Side-chain replacements in a nanobody modelled against a bacterial acyl carrier protein

The starting design is a nanobody that sits against a largely helical, acidic face of a bacterial acyl carrier protein. Any effect on binding described here is a computational prediction, and the structures are likewise computed rather than measured.

Target sequence: MISDRELEKKILNVLEEEFELDPEDLKPEANLYEDLGLDSLDAVDMVVALEKAFGMKFTNQEALREVRTIADLFKLLKEIRDANIDAVSKNSSS

Starting design: EVQLVESGGGLVQTGDSLRLSCAASGSSFSSYTFAWFRQAPGKQRELVARVDSSDSTRYADFAKVRFTISRDTAKQTVYLQMSSLRPEDTAVYYCAVDYEGDVYWGQGTQVTVSS

Here is the predicted structure of the unmutated complex.
Amino acid sequence: MISDRELEKKILNVLEEEFELDPEDLKPEANLYEDLGLDSLDAVDMVVALEKAFGMKFTNQEALREVRTIADLFKLLKEIRDANIDAVSKNSSS
Amino acid sequence: EVQLVESGGGLVQTGDSLRLSCAASGSSFSSYTFAWFRQAPGKQRELVARVDSSDSTRYADFAKVRFTISRDTAKQTVYLQMSSLRPEDTAVYYCAVDYEGDVYWGQGTQVTVSS
Repeated sequence: MISDRELEKKILNVLEEEFELDPEDLKPEANLYEDLGLDSLDAVDMVVALEKAFGMKFTNQEALREVRTIADLFKLLKEIRDANIDAVSKNSSS
Repeated sequence: EVQLVESGGGLVQTGDSLRLSCAASGSSFSSYTFAWFRQAPGKQRELVARVDSSDSTRYADFAKVRFTISRDTAKQTVYLQMSSLRPEDTAVYYCAVDYEGDVYWGQGTQVTVSS
């Protein structure tokens, strides 16, 4: 199980490497678009890069559309992690 | 409305070059951001290169040395010049555009690089 801090670090590493961003700009309150300068095509790139890094697929497009800040990304990925763990726990209990 | 049509794909040998074209329809070509993505069999679609309305570009690591994105506003066409092609470049290549906050895709053009 990936911890909150490890998950956050992994998200930040993906953003830094994919978009060649300065780590000092990658604060939770930073807006991906207004502060970090990403556009809708970068959003597609980011989603794919995160899916690869976490071995997952985003299935809720409305939730993705509401993501604006790095903190929003953290929250979304934590919710997905927690939902997957719950599903695995339910299946493994008999 | 914007429509994208890719062309220029094909079967080539390792080390060959290809130029892909993306014809874009629409009245605001010069203000759009365009990108090339690619999708290999069994893989997720991935960014290759992008160019914005100021002609600023960004490339995926695998493309930085070997590929060049460009655009010709008079022809309303975006190009991807690919050189030193390798078998791992085999994929369907898609042109994409940001239009009014939405992403529009072409149907793709197949590039196959034999060893």

Numbering runs sequentially along each chain, without an antibody scheme. In CDR2, the binder's Arg50 forms salt bridges with target Asp39 and Asp42, while Arg58 pairs with target Asp42 and Asp45 and rests on Phe19. Thr33 in CDR1 and Asp98 and Val103 in CDR3 surround target Leu41. Asp98 also hydrogen bonds to target Ser40 and lies near the like-charged Asp39. In the framework, Phe37 and Trp105 cover target Val44, Leu47 meets target Asp45, and Gln44 and Glu46 engage target Glu51 and Lys52, respectively.

All replacements are in the binder. Each mutant is built on and compared with the incumbent, the best design so far, which stays in place unless a mutant outranks it.

The first mutant changes arginine 50 to threonine and aspartate 98 to asparagine, and is predicted to bind far worse. It has no reliable docked position. Threonine cannot reproduce the salt bridges to target Asp39 and Asp42, but the paired replacements cannot be judged separately.

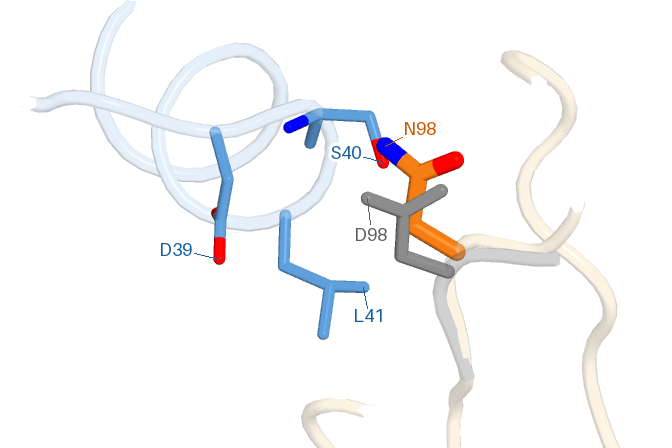
Aspartate 98 to asparagine, overlaid on the earlier pose near target Asp39, Ser40 and Leu41, with the old side chain gray, the new one orange and target residues blue. Here and below, any dashes link polar atoms that lie close in one sampled model; the discussion ignores those that don't recur across predictions.

Alanine 35 to leucine with aspartate 98 to phenylalanine comes out far behind in the prediction. No dependable complex emerges. Both add bulk beside target Leu41, which may crowd it, and phenylalanine cannot keep the hydrogen bond to target Ser40.

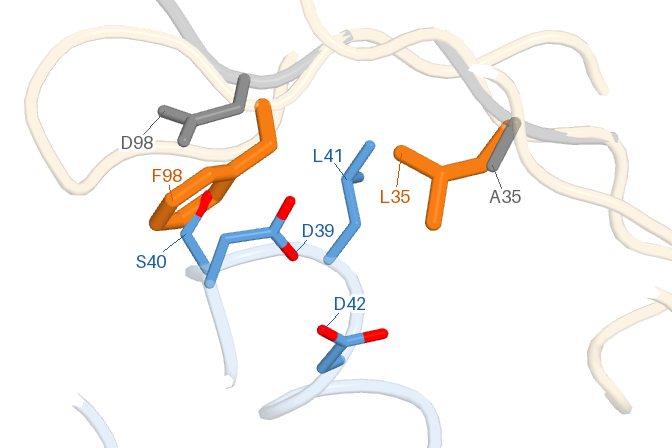
Replacements to Leu35 and Phe98, overlaid on the earlier pose near target Ser40 and Leu41.

With valine 103 to asparagine, predicted affinity is essentially unchanged. Valine lay against target Ser40 and Leu41; asparagine keeps the Leu41 contact and hydrogen bonds to the Ser40 backbone. Binder Asp98 and the Asp102 backbone also gain bonds to Ser40, while Thr33 leaves Leu41. The polar gains may merely offset lost packing, and valine stays.

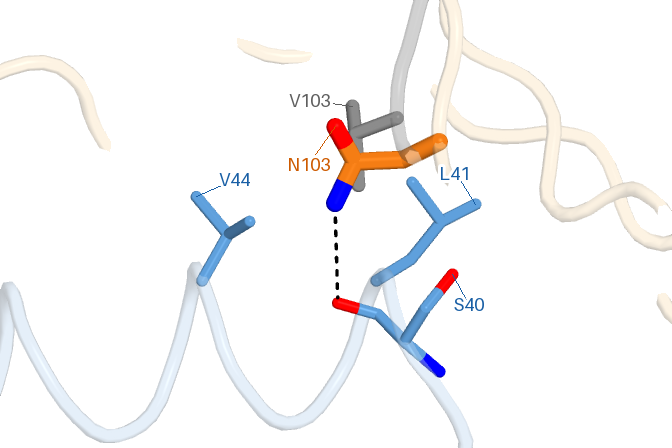
Valine 103 to asparagine, with target Ser40, Leu41 and Val44.

Threonine 33 to histidine together with aspartate 98 to asparagine is disfavored by the calculation. His33 trades packing on target Leu41 for a hydrogen bond to Asp39. Asn98 removes the repulsion from target Asp39 and still engages Ser40 and Leu41. These contacts look reasonable and do not explain the setback.

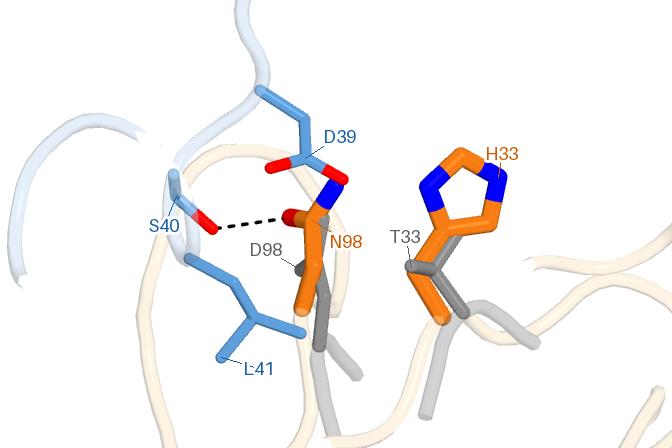
Replacements to His33 and Asn98, with target Asp39, Ser40 and Leu41.

For arginine 58 to glutamine, predicted affinity is much lower. The mutant's placement is uncertain. Shorter and neutral, glutamine cannot form salt bridges with target Asp42 and Asp45, which suggests that the arginine anchors the binder.

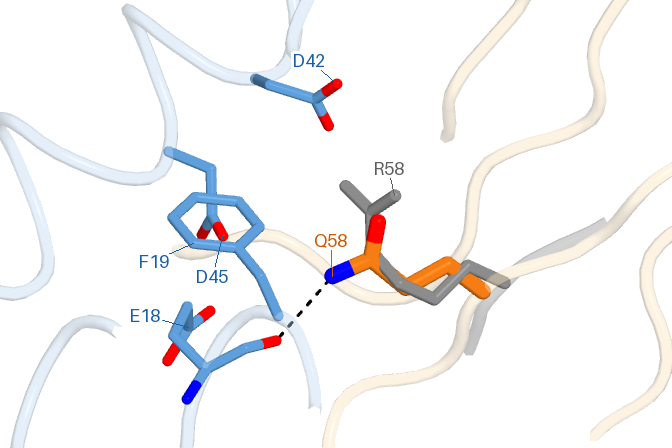
Arginine 58 to glutamine, with target Phe19, Asp42 and Asp45.

The mutant combining arginine 50 to serine and alanine 96 to phenylalanine is strongly disfavored by the calculation. It finds no settled orientation. Serine gives up the pairing with target Asp39 and Asp42, and a ring may not fit where CDR3's Ala96 grazed target Leu41.

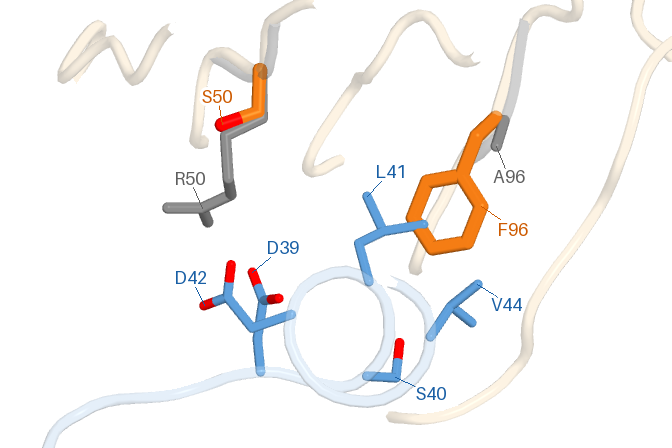
Replacements to Ser50 and Phe96, overlaid on the earlier pose near target Asp39, Leu41 and Asp42.

Glycine 101 to tyrosine, in CDR3, is predicted to bind worse. Either residue only brushes target Ser40, so the contacts offer no explanation. The loop may need glycine's backbone freedom.

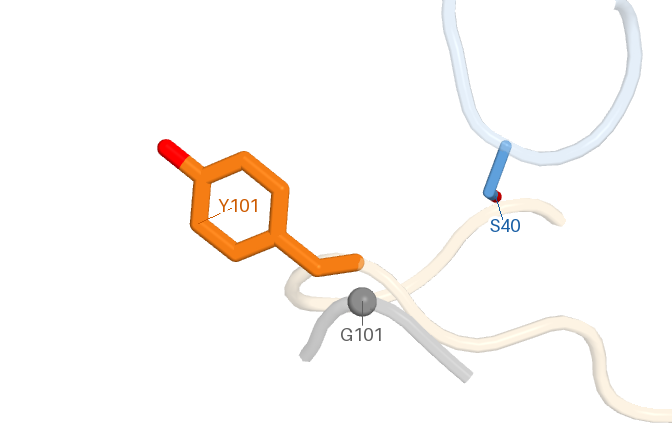
Glycine 101 to tyrosine, with target Ser40.

Changing phenylalanine 34 to aspartate and arginine 58 to proline leaves the mutant far behind in the prediction. Its docking is unresolved. Proline removes the charge facing target Asp42 and Asp45. Phe34 hardly reaches target Leu41 and probably supports the nanobody's core, where aspartate would fit poorly.

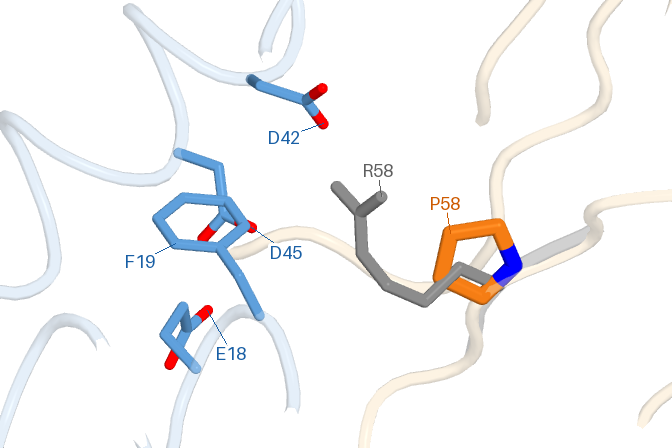
Arginine 58 to proline, overlaid on the earlier pose near target Phe19, Asp42 and Asp45.

Changing arginine 50 to histidine and aspartate 102 to asparagine puts the mutant far ahead in the prediction. His50 replaces the salt bridges to target Asp39 and Asp42 with hydrogen bonds, and binder Asp98 gains a bond to the target Ser40 backbone. Position 102, in CDR3, stays at the edge of Ser40. A compact ring may fit better, and shedding a negative charge may suit an acidic target, though this mutant cannot divide the credit. Both replacements pass into the new incumbent.

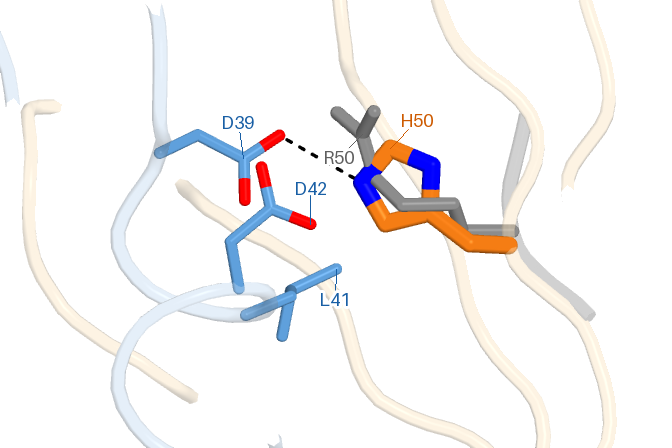
Arginine 50 to histidine, with target Asp39, Leu41 and Asp42.

Arginine 58 to asparagine is predicted to bind far worse. No trustworthy arrangement is found. In the incumbent, arginine bonds to the target Glu18 backbone as well as engaging Phe19, Asp42 and Asp45. Asparagine, like glutamine, presumably lacks the reach and charge.

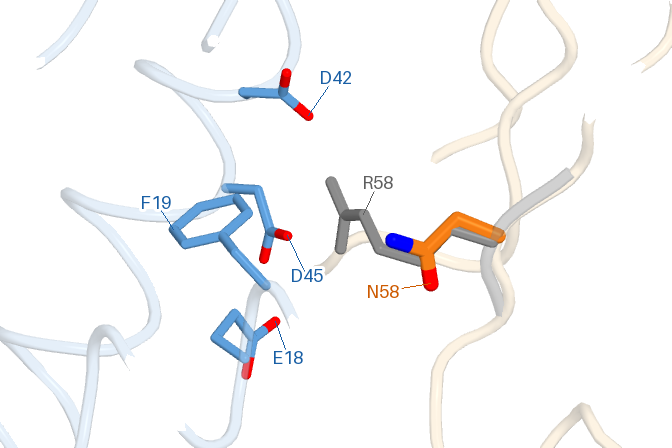
Arginine 58 to asparagine, overlaid on the earlier pose near target Glu18, Phe19, Asp42 and Asp45.

The calculation strongly disfavors asparagine 102 to tyrosine. Where asparagine skirted target Ser40, the ring lies against target Arg65, and binder Asp98 loses its bond to the Ser40 backbone. The new contact may pull CDR3 out of position.

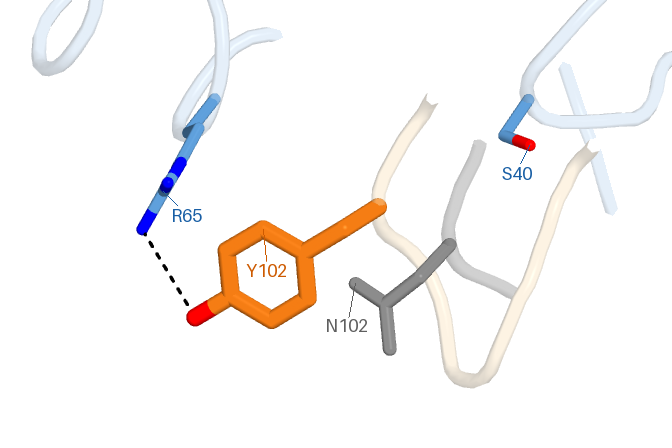
Asparagine 102 to tyrosine, with target Ser40 and Arg65.

Glycine 101 to proline gives much lower predicted affinity. The model cannot place this mutant with confidence. Glycine has little contact with target Ser40 to lose, so, as with tyrosine, restricted loop geometry is a plausible cause.

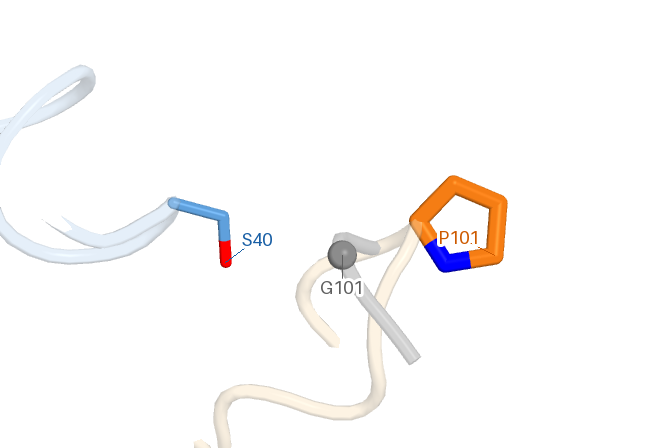
Glycine 101 to proline, overlaid on the earlier pose near target Ser40.

Threonine 33 to serine plus aspartate 98 to lysine falls far behind in the prediction. No credible complex results. Serine removes a methyl group beside target Leu41. Lysine could complement target Asp39, but may be too long to preserve aspartate's hydrogen bonds to Ser40.

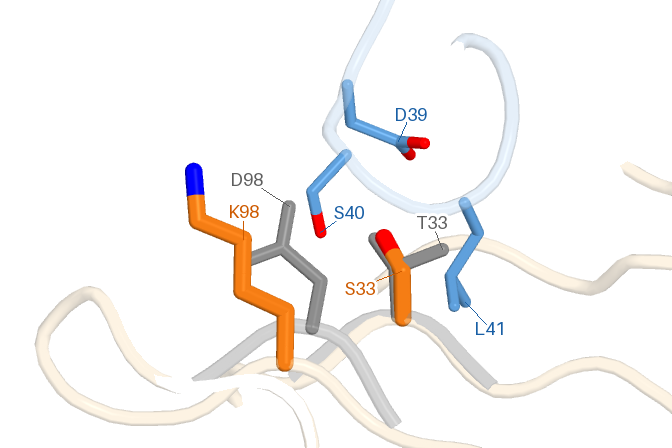
Replacements to Ser33 and Lys98, overlaid on the earlier pose near target Asp39, Ser40 and Leu41.

Reverting histidine 50 to arginine lowers predicted affinity. Salt bridges to target Asp39 and Asp42 return in place of hydrogen bonds, but binder Asp98 loses its bond to the target Ser40 backbone. Because Asn102 is retained, this comparison shows that histidine itself contributes, perhaps by letting its neighbors seat better.

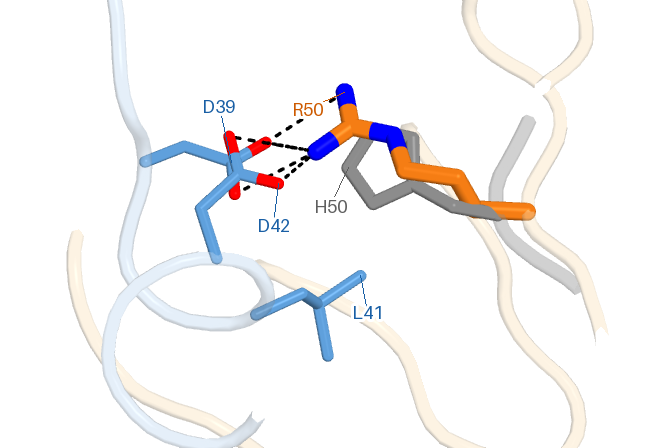
Histidine 50 to arginine, with target Asp39, Leu41 and Asp42.

The mutant with phenylalanine 34 to tyrosine and asparagine 102 to aspartate is predicted to bind much worse. Both positions remain marginal to target Leu41 and Ser40, respectively, yet binder Asp98 again loses its bond to the Ser40 backbone. Either the restored charge or a buried hydroxyl could be responsible.

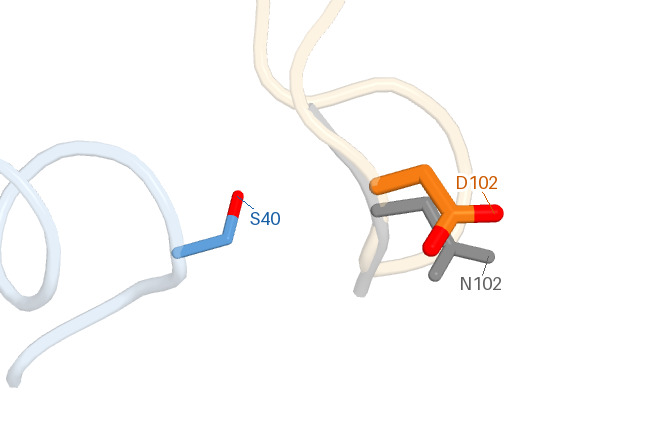
Asparagine 102 to aspartate, with target Ser40.

Predicted affinity is far lower for arginine 58 to phenylalanine with aspartate 98 to glycine. The binding geometry is left undetermined. An aromatic ring might meet target Phe19 but cannot pair with Asp42 and Asp45, and glycine has no side chain to offer target Ser40.

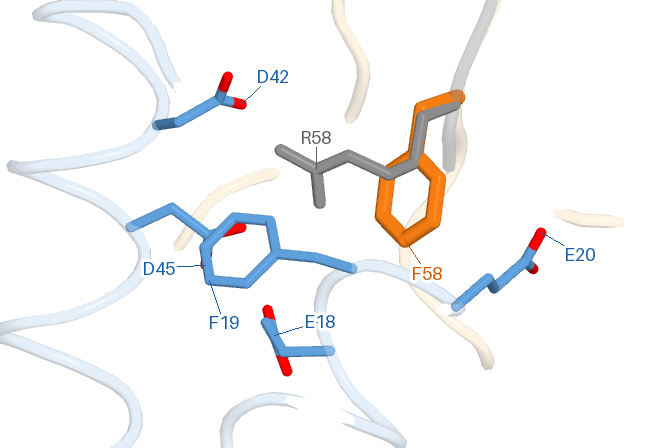
Arginine 58 to phenylalanine, overlaid on the earlier pose near target Phe19, Asp42 and Asp45.

Threonine 33 to serine, on its own, is favored by the calculation. The residue exchanges packing on target Leu41 for a hydrogen bond to Asp39. Binder His50 now lies against Leu41 and gives up its bond to target Asp42, so the missing methyl may make room for the ring. This mutant becomes the incumbent, and suggests that Lys98 was the liability in the earlier pairing.

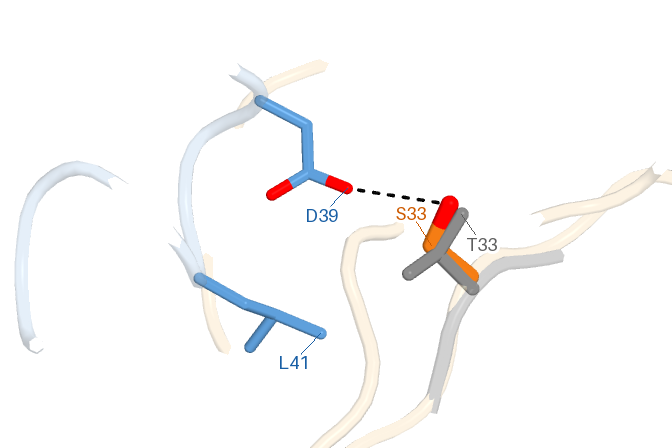
Threonine 33 to serine, with target Asp39 and Leu41.

In this background, histidine 50 to arginine comes out far behind in the prediction. Histidine bonded to target Asp39 and lay against Asp39 and Leu41; arginine forms salt bridges with Asp39 and Asp42 but abandons Leu41. That loss may matter more now that binder residue 33 no longer covers the leucine.

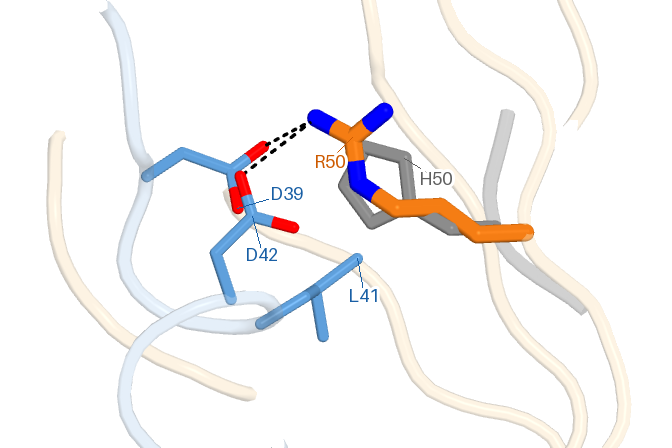
Histidine 50 to arginine in the Ser33 background, with target Asp39, Leu41 and Asp42.

Serine 33 to lysine with phenylalanine 34 to asparagine is predicted to bind far worse. It yields no convincing docked structure. Lysine may be too large for serine's place beside target Asp39, and asparagine may weaken the binder's core.

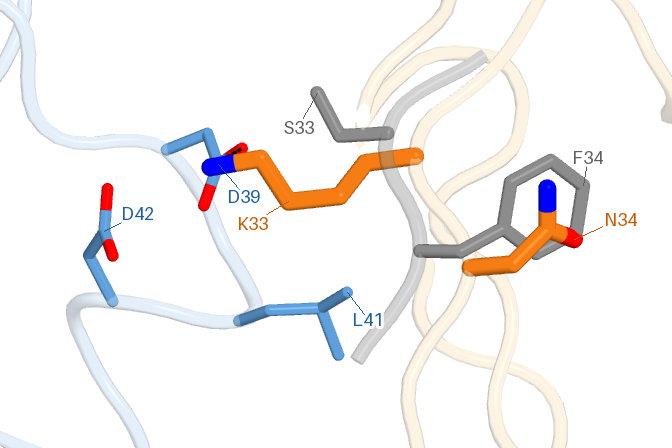
Replacements to Lys33 and Asn34, overlaid on the earlier pose near target Asp39, Leu41 and Asp42.

The best design overall carries threonine 33 to serine, arginine 50 to histidine and aspartate 102 to asparagine. It is predicted to bind far better than the starting design, with a confidently modelled interface.

Final design: EVQLVESGGGLVQTGDSLRLSCAASGSSFSSYSFAWFRQAPGKQRELVAHVDSSDSTRYADFAKVRFTISRDTAKQTVYLQMSSLRPEDTAVYYCAVDYEGNVYWGQGTQVTVSS

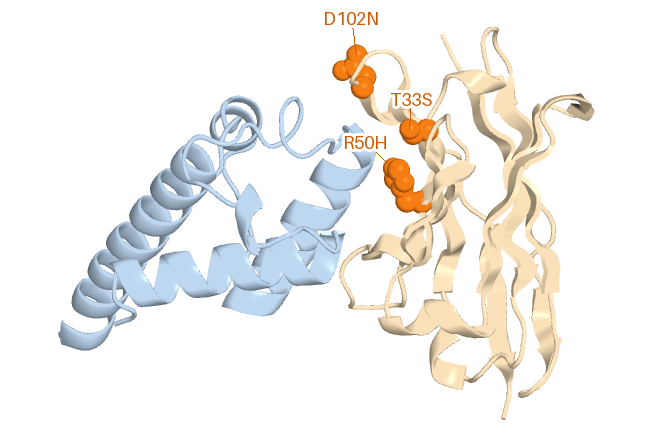
The final complex, with the target pale blue, the binder pale orange and side chains that differ from the start as orange spheres.

The predictions favor a long, positive side chain at binder position 58, where arginine spans target Glu18, Phe19, Asp42 and Asp45. Around target Asp39 and Leu41 they favor compact hydrogen bonders: serine at 33 and histidine, over arginine, at 50. Asp98 holds target Ser40, and despite the nearby like charge, no mutant replacing it is favored, although each carries another replacement too. Position 103 accepts valine or asparagine. The untested framework contacts persist, with aromatic Phe37 and Trp105 on target Val44 and Glu46 paired with target Lys52; in the final model, Lys64 also pairs with target Glu20.

The calculations argue for keeping Gly101 and Asn102 and avoiding tyrosine at either site. Less certainly, they discourage altering Phe34 or adding bulk at 35 and 96. Above all, they disfavor losing Arg58, and suggest that elsewhere on this acidic surface a close fit counts for more than added positive charge.